Q: What is the target, and where does the binder sit on it?

A: The target is LppU, a putative lipoprotein from Mycobacteroides, possibly just one domain of it. The site is an exposed strand and its neighbouring loops. A 72-residue minibinder pairs its third strand with that strand, while its first helix and its tail add contacts.

Q: Here is the target sequence: MPATGLSQQDSTDFSNIPGQFPSPASLTANGEREAPVGGCVNLSGPAVSAVLALVDCGSQQYTYRIVQRVNRSRECGDADRSYYRNSKESGQYTACLDLAWDKGSCLNLGNPVTKVACDDPNAPEKYKPIKVVLNTTTVDACANGGYPHPQRRFTVCTQRQP

And here is the starting binder: RRRRREIFRFIFDELRDFIPDDLEELYRELAAAVDEHEDDDTIEFNFGDLSFVYDEETGELIIVADNAELEQ

Folding the sequences together gives this model.
């Protein structure tokens, strides 16, 4: 019976998802300045030429949140994406990234992912965040699918926009 | 032709930890990519859910991997 309100496991606060940040926050000091855990970032360029950059969390360029910094990509668990860098400047690190869903906008899930207005006529793969479902490993509570996180046990429900 | 084999080995060693079950396919595709970019400043490569760029001048390696999928 859906008319009585949201379950206490549902939230529309995409900026504060319980359990989103694993412990320990980092396994390496490498990349701490350029990829701090909790940082809001843009991952620009197509994946074969990606550039990670810190941005203001209120920015239109804010497309990923760093939820953990680890040594190797496989250590990121169910984070949405990983960004590994091995360079003389930073050493070797991997930033574990979650898509930066927010209530007032959509993400165009292209290459790269971009933040767009949900009615943008020129964005072909727009997805609107609907809710976060806590304590689940599936999209079963999502009317139109979403991103399950089986290890951290939350799902972001989404809806494709025309 | 000094460094192609060294570049191949470095990249292969970094990537094999990601793809333990597809080493023969990784070997063939990486060798082709290294050869394809013989005169380029960078080597760009896609394999499964991984994409990378290697800067031949600096030795910098960046790998982006998709860890989760949008489900219906």
């Amino acid at each position: 019976m859906p008319a009585t309100g949201l379950s206490q496991q549902d939230s529309t606060d995409f900026s504060n998802i319980p359990g989103q940040f694993p412990s320990p926050a980092s396994l390496t000091a490498n990349g701490e300045r350029e990829a701090p855990v909790g940082g809001c970032v843009n991952l620009s360029g197509p994946a074969v030429s990606a550039v990670l950059a810190l941005v203001d969390c209120g920015s239109q360029q804010y497309t990923y949140r760093i939820v953990q910094r680890v040594n190797r990509s496989r250590e990121c668990g169910d984070a949405d994406r990983s960004y590994y860098r091995n360079s003389k400047e930073s050493g070797q690190y991997t930033a574990c990234l979650d898509l930066a869903w927010d209530k007032g906008s959509c993400l165009n899930l292209g290459n790269p992912v971009t933040k767009v207005a949900c009615d943008d006529p020129n964005a072909p793969e727009k997805y609107k965040p609907i809710k976060v479902v806590l304590n689940t490993t599936t999209v079963d509570a999502c009317a139109n699918g979403g991103y399950p996180h089986p290890q951290r046990r939350f799902t972001v429900c989404t809806q494709r926009q025309p | 032709r000094r460094r192609r084999r060294e570049i191949f080995r470095f990249i292969f060693d970094e990537l094999r930890d990601f793809i333990p079950d597809d080493l023969e396919e990784l070997y063939r595709e990486l060798a082709a990519a290294v050869d394809e970019h013989e005169d380029d400043d960078t080597i760009e490569f896609n394999f499964g859910d991984l994409s990378f760029v290697y800067d031949e001048e600096t030795g910098e390696l960046i790998i982006v991997a998709d860890n989760a999928e949008l489900e219906q």

How are its mutants judged?

A: Each is compared with the incumbent, the best design so far. All structures and changes in binding are computed, not measured. Residue names refer to the binder unless marked as the target's.

Q: The first mutant has E to K at position 44 and A to L at position 68. What happens?

A: E44, in the first strand, rests against target V48, while A68 in the tail only grazes target D78, A79, D80 and Y147. The pair is predicted to be beneficial, and this mutant becomes the incumbent. K44 keeps its contact and hydrogen-bonds to target S49. L68 nestles against target D80, L99 and Y147, with a backbone hydrogen bond to that aspartate. Burying a larger hydrophobic group plausibly helps, though either replacement could be responsible.

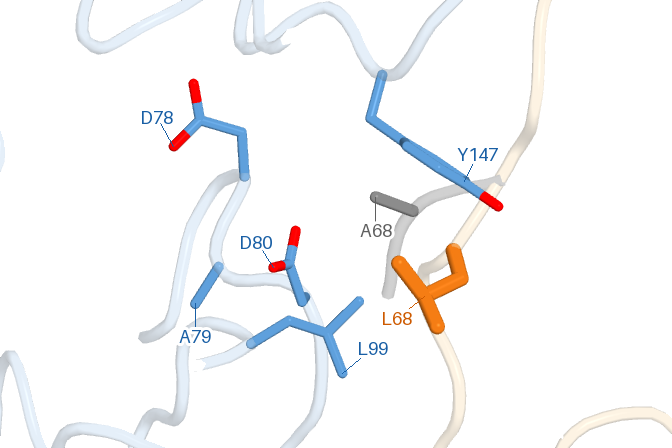
A to L at position 68, with the old side chain gray, the new one orange, and target D78, A79, D80, L99 and Y147 blue. In every panel, a dashed line is a polar contact in that particular model; a bond that most other predictions lack is treated as absent in the text.

Q: What about E to K at position 60 with Q to N at position 72?

A: E60, in the third strand, forms a salt bridge with target R85 and touches target S87. The terminal Q72 hardly reaches the target. Computed binding goes down. N72 is just as peripheral, but K60 puts a positive charge beside the arginine, so repulsion is the likely cause.

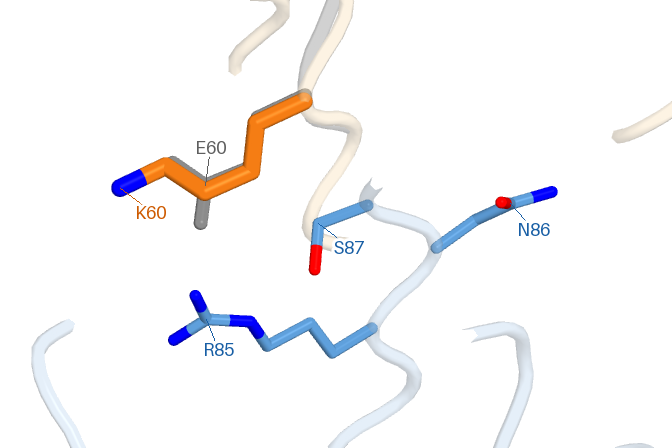
E to K at position 60, beside target R85, N86 and S87.

Q: And F to L at position 52 with A to K at position 65?

A: F52, in the second strand, brushes target V48, and A65 pairs its backbone with target S82. This mutant ranks better, so both replacements join the incumbent. L52 and K65 make the same contacts as their predecessors, which leaves the gain unexplained.

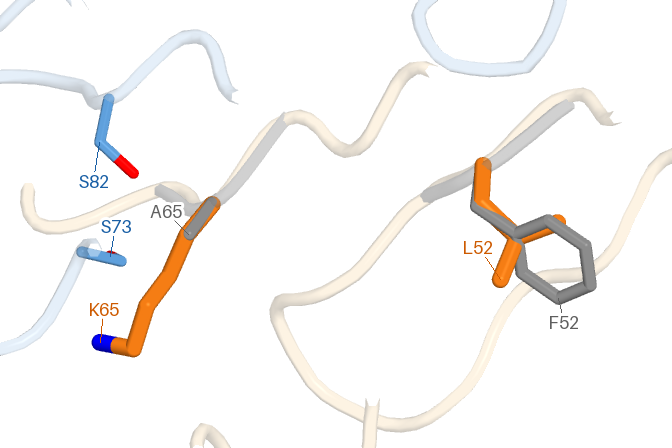
A to K at position 65 and F to L at position 52, with target S73 and S82.

Q: How does F to T at position 18 fare with E to V at position 69?

A: F18, on the first helix, lies against target S73 and Y84. E69 in the tail skims target G146, Y147 and P148. The mutant ranks worse. V69 stays marginal, T18 scarcely reaches target S73, and neighbouring D17 loses its contacts with target R72 and R74. Threonine is probably too small to stand in for the ring.

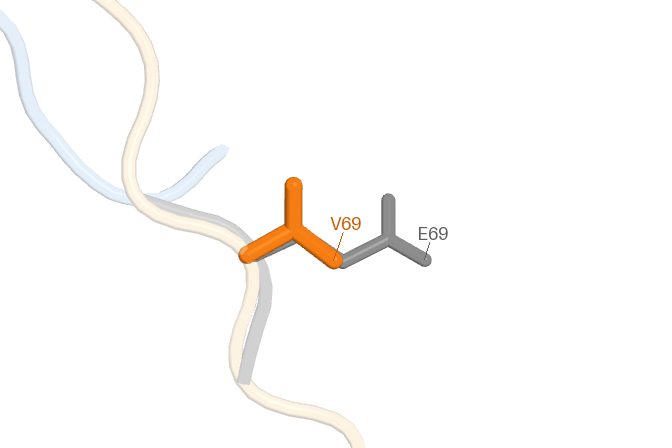
E to V at position 69, with no target residue near enough to draw.

Q: What follows from E to A at position 14 and L to M at position 61?

A: E14, on the helix, makes a salt bridge with target R72 and a hydrogen bond to target Y84. L61 leans on that tyrosine and pairs its backbone with target N86. The change is predicted to be neutral, so the incumbent stays. M61 preserves leucine's contacts, while A14 loses both polar bonds. They may be worth little, since water competes for such groups.

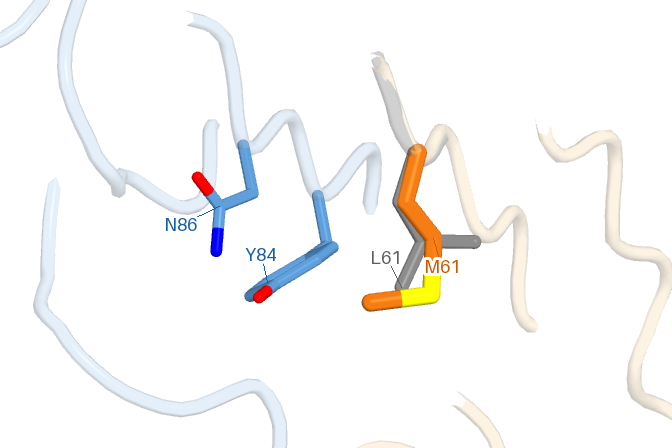
L to M at position 61, with target Y84 and N86.

Q: Next is E to D at position 60 with E to F at position 71. How does it compare?

A: E60 pairs with target R85. E71 lies against target V139 and P148, and its backbone bonds to target G146. Computed binding is about the same. D60 retains the salt bridge and F71 the tail contacts, suggesting that a shorter acid suffices and the ring adds little.

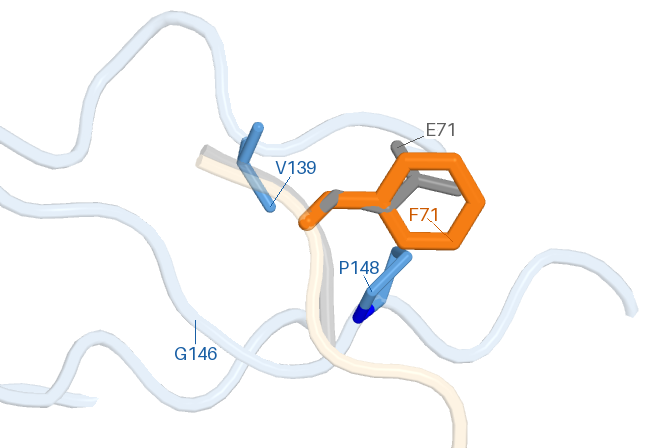
E to F at position 71, with target V139, G146 and P148.

Q: Suppose E to D at position 60 comes with S to A at position 51?

A: Besides the E60 salt bridge, this involves S51 in the second strand, which touches target A47 and V48. The mutant ranks level with the incumbent. Both new residues keep the old contacts, so the serine hydroxyl appears dispensable.

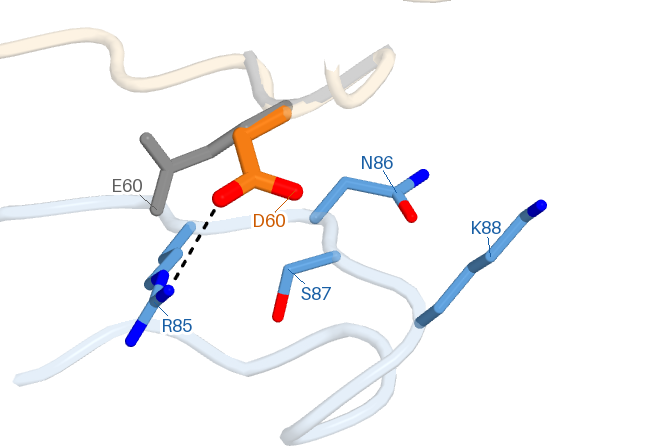
E to D at position 60, with target R85, N86, S87 and K88.

Q: What of R to L at position 16 and I to V at position 43?

A: Neither R16 in the helix nor I43 in the first strand has a lasting contact with the target. The pair is predicted to be neutral. The new residues also stay out of the interface, which probably explains it.

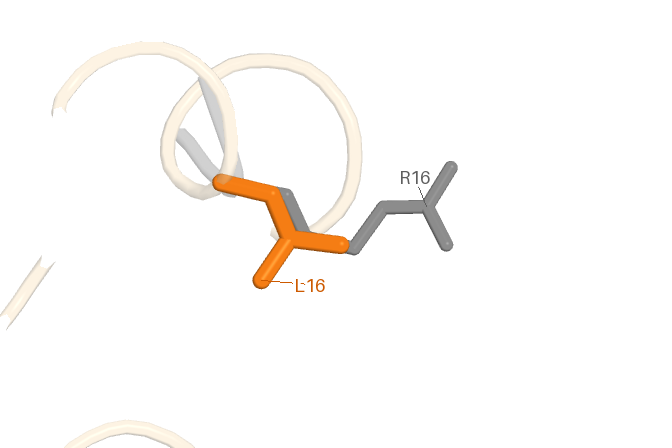
R to L at position 16, with no target residue close enough to show.

Q: And S to L at position 51 with V to L at position 53?

A: Both face a target loop, S51 meeting its A47 and V48, and V53 its V48 and S49. By the model, this mutant is less likely to bind. L51 shifts to target P46 and L53 to target S49 and A50, while K44 loses its hold on the loop. The leucines seem too bulky to preserve the fit around target V48.

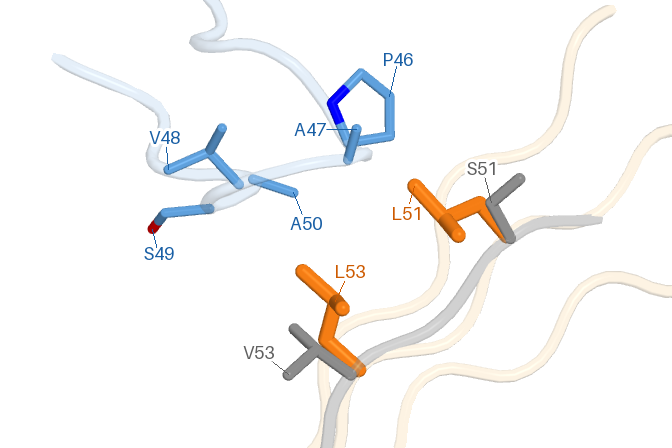
V to L at position 53 and S to L at position 51, along target P46 through A50.

Q: What do K to E at position 65 and L to I at position 68 do?

A: K65 pairs its backbone with target S82, and L68 sits against target D80, L99 and Y147. Computed binding hardly moves. Those contacts persist, with E65 adding a hydrogen bond to target S73 and I68 also touching target R81. Position 65 apparently accepts either charge, and position 68 either hydrophobic shape.

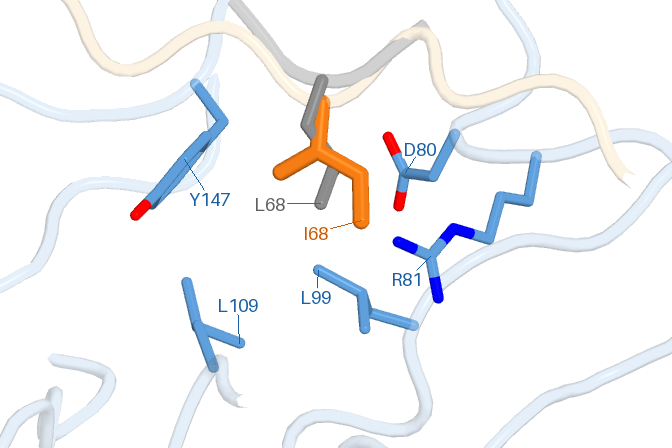
L to I at position 68, among target D80, R81, L99, L109 and Y147.

Q: How about K to Y at position 44 with L to N at position 52?

A: K44 touches target V48 and hydrogen-bonds to target S49, while L52 only grazes that valine. The pair is predicted to be strongly deleterious. Y44 loses the bond and most of the contact, N52 makes no stable contact, and F18 and S51 each lose some packing. Asparagine is polar and a poor strand former, so it may unsettle the binder's sheet, but its effect cannot be separated from the tyrosine's.

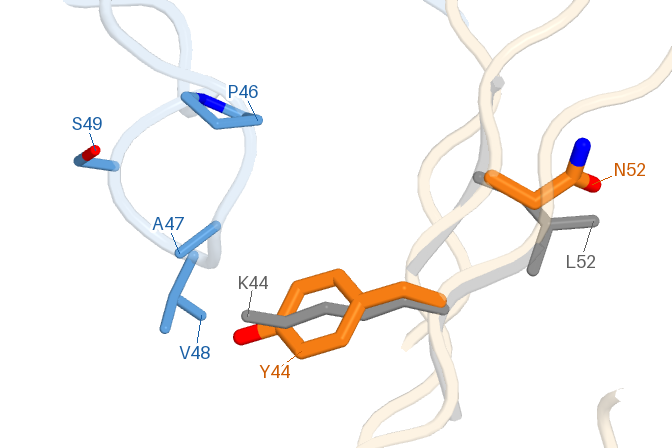
K to Y at position 44 and L to N at position 52, with target P46 through S49.

Q: What happens with L to Y at position 70 and E to W at position 71?

A: In the tail, L70 contacts target Y127, G146 and Y147, and E71 lies on target V139 and P148. The ranking is essentially unchanged. Both new residues keep those contacts, and Y70 also reaches target G145 and hydrogen-bonds to the backbone of target N144. This surface seems to admit large rings without rewarding them.

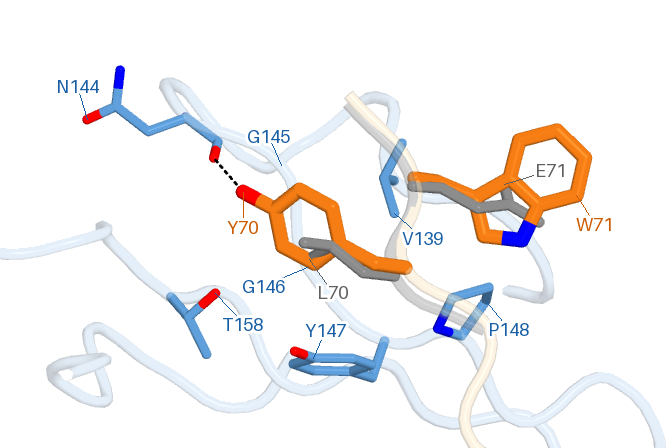
L to Y at position 70 and E to W at position 71, with target V139, N144 through P148, and T158.

Q: And L to Q at position 61 with E to I at position 71?

A: L61 rests on target Y84, and E71 on target V139 and P148. Computed binding goes down sharply. I71 keeps the tail contacts. Q61 retains its backbone bond but leaves target Y84 for target N86, and E14 and F18 lose that tyrosine too. Since methionine is tolerated here, the likeliest reading is that position 61 needs a hydrophobic side chain against the ring.

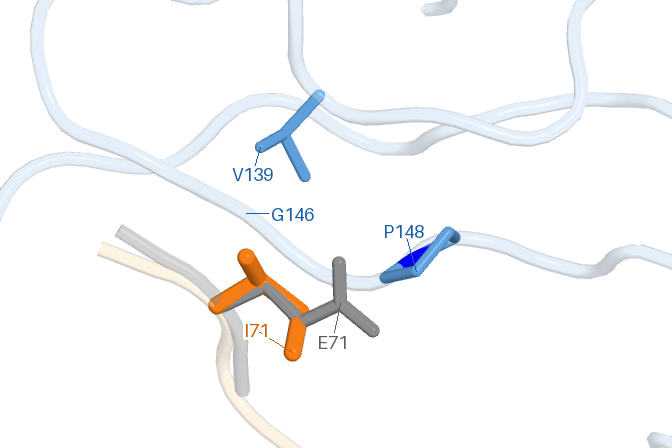
E to I at position 71, with target V139, G146 and P148.

Q: Where does E to Q at position 60 with V to A at position 64 land?

A: E60 has its salt bridge to target R85, and V64, further along the third strand, fits against target L43 and R81. The mutant ranks far worse. Q60 offers the arginine a hydrogen bond but no charge, and A64 only brushes target R81 and S82. Lost attraction and lost hydrophobic packing may both contribute.

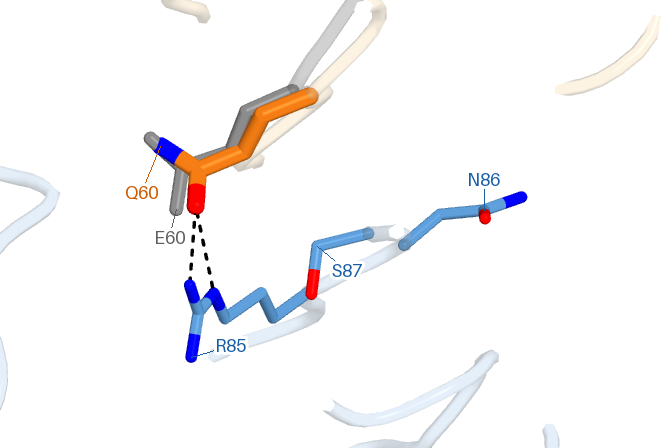
E to Q at position 60, beside target R85, N86 and S87.

Q: What about L to Y at position 52 and I to L at position 62?

A: L52 skims target V48, while I62 in the pairing strand presses on target Y83. By the model, this mutant is much less likely to bind. Y52 remains peripheral, and L62 trades target Y83 for target R85. F18 also loses target Y84, and K44 its hydrogen bond. Isoleucine branches near the backbone, which may suit this strand better, although Y52 could also be at fault.

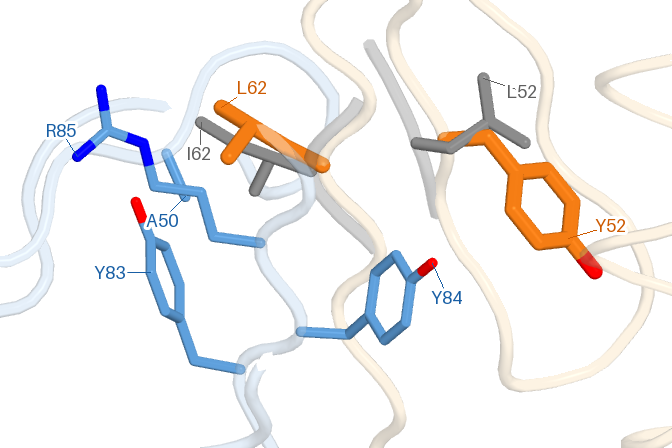
I to L at position 62 and L to Y at position 52, with target A50, Y83, Y84 and R85.

Q: And if L to Y at position 52 accompanies I to Y at position 63?

A: L52 again has only its faint contact, whereas I63 meets target Y84 through both side chain and backbone. The predicted effect is strongly deleterious. Y63 keeps the backbone bond, but both new tyrosines settle on target V48, and K44 loses that loop. New backbone hydrogen bonds to target R72 and K88 suggest that the bulky rings shift the binder's seating.

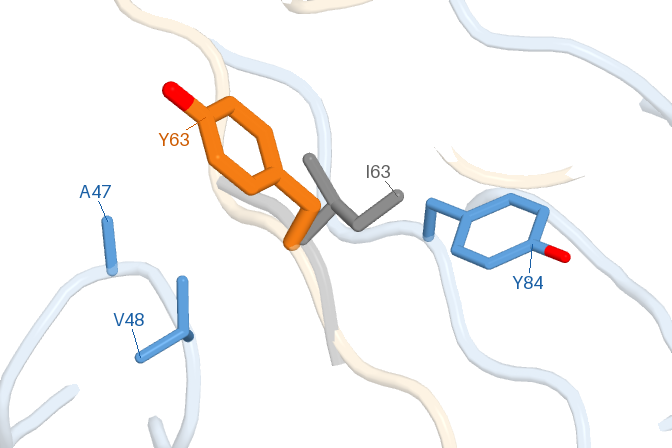
I to Y at position 63, with target A47, V48 and Y84.

Q: How do V to M at position 53 and I to L at position 63 fare?

A: V53 touches target V48 and S49, and I63 lies on target Y84. Computed binding goes down. L63 keeps isoleucine's contacts, but M53 scarcely meets the loop, and F18 slips off target Y84. As with leucine at position 53, a longer side chain may fit less well than valine, though neither mutant isolates that effect.

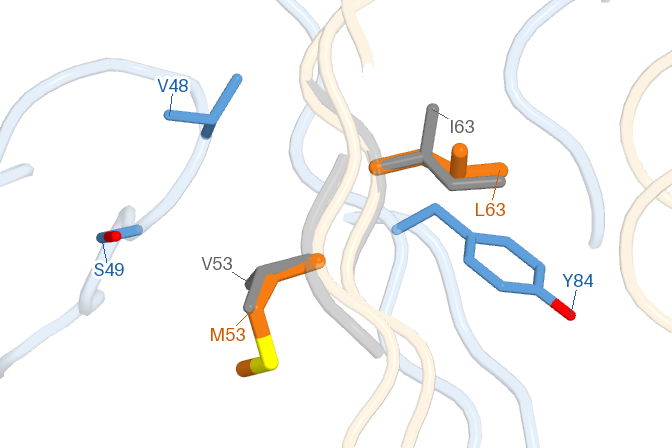
I to L at position 63 and V to M at position 53, with target V48, S49 and Y84.

Q: What comes of F to V at position 18 with K to R at position 65?

A: F18 spans target S73 and Y84, and K65 pairs with target S82. The mutant ranks worse. R65 keeps the backbone pairing, but V18 reaches only target S73. D17 loses target R72 and R74, and L68 its backbone bond to target D80. This echoes threonine at position 18, suggesting that the large ring helps seat the helix.

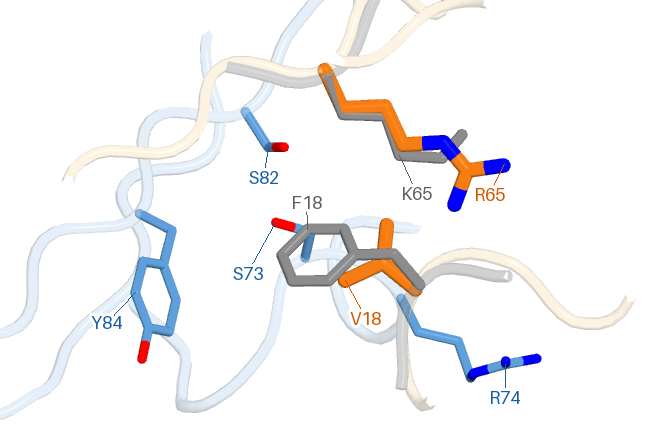
K to R at position 65 and F to V at position 18, with target S73, R74, S82 and Y84.

Q: Which design is best overall?

A: The third mutant, which carries E to K at position 44, F to L at position 52, A to K at position 65 and A to L at position 68. It ranks better than the start, and its interface is predicted with confidence.

Its sequence is: RRRRREIFRFIFDELRDFIPDDLEELYRELAAAVDEHEDDDTIKFNFGDLSLVYDEETGELIIVKDNLELEQ

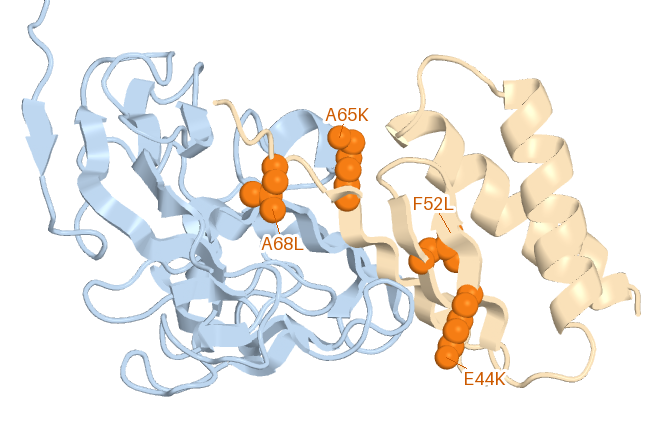
The final complex, with the target pale blue, the binder pale orange, and side chains that differ from the start as orange spheres.

Q: So what does this target want from a binder?

A: The predictions favor a strand that pairs with the target's backbone through positions 61, 63 and 65. Along it they prefer an acid at 60 facing target R85, leucine or methionine at 61, and the branched hydrophobics I62, I63 and V64 against target Y83, Y84 and L43 respectively.

Around that strand, they favor a large ring at 18, and leucine or isoleucine at 68 against target L99 and Y147. The loop around target V48 is best matched by lysine at 44, a small residue at 51 and valine at 53, with leucine at 52. Side chains at 65, 70 and 71 appear more forgiving.

Because the replacements come in pairs, these preferences are inferences. They argue against a positive charge at 60, polar residues at 52 or 61, smaller side chains at 18 or 64, and extra bulk around target V48.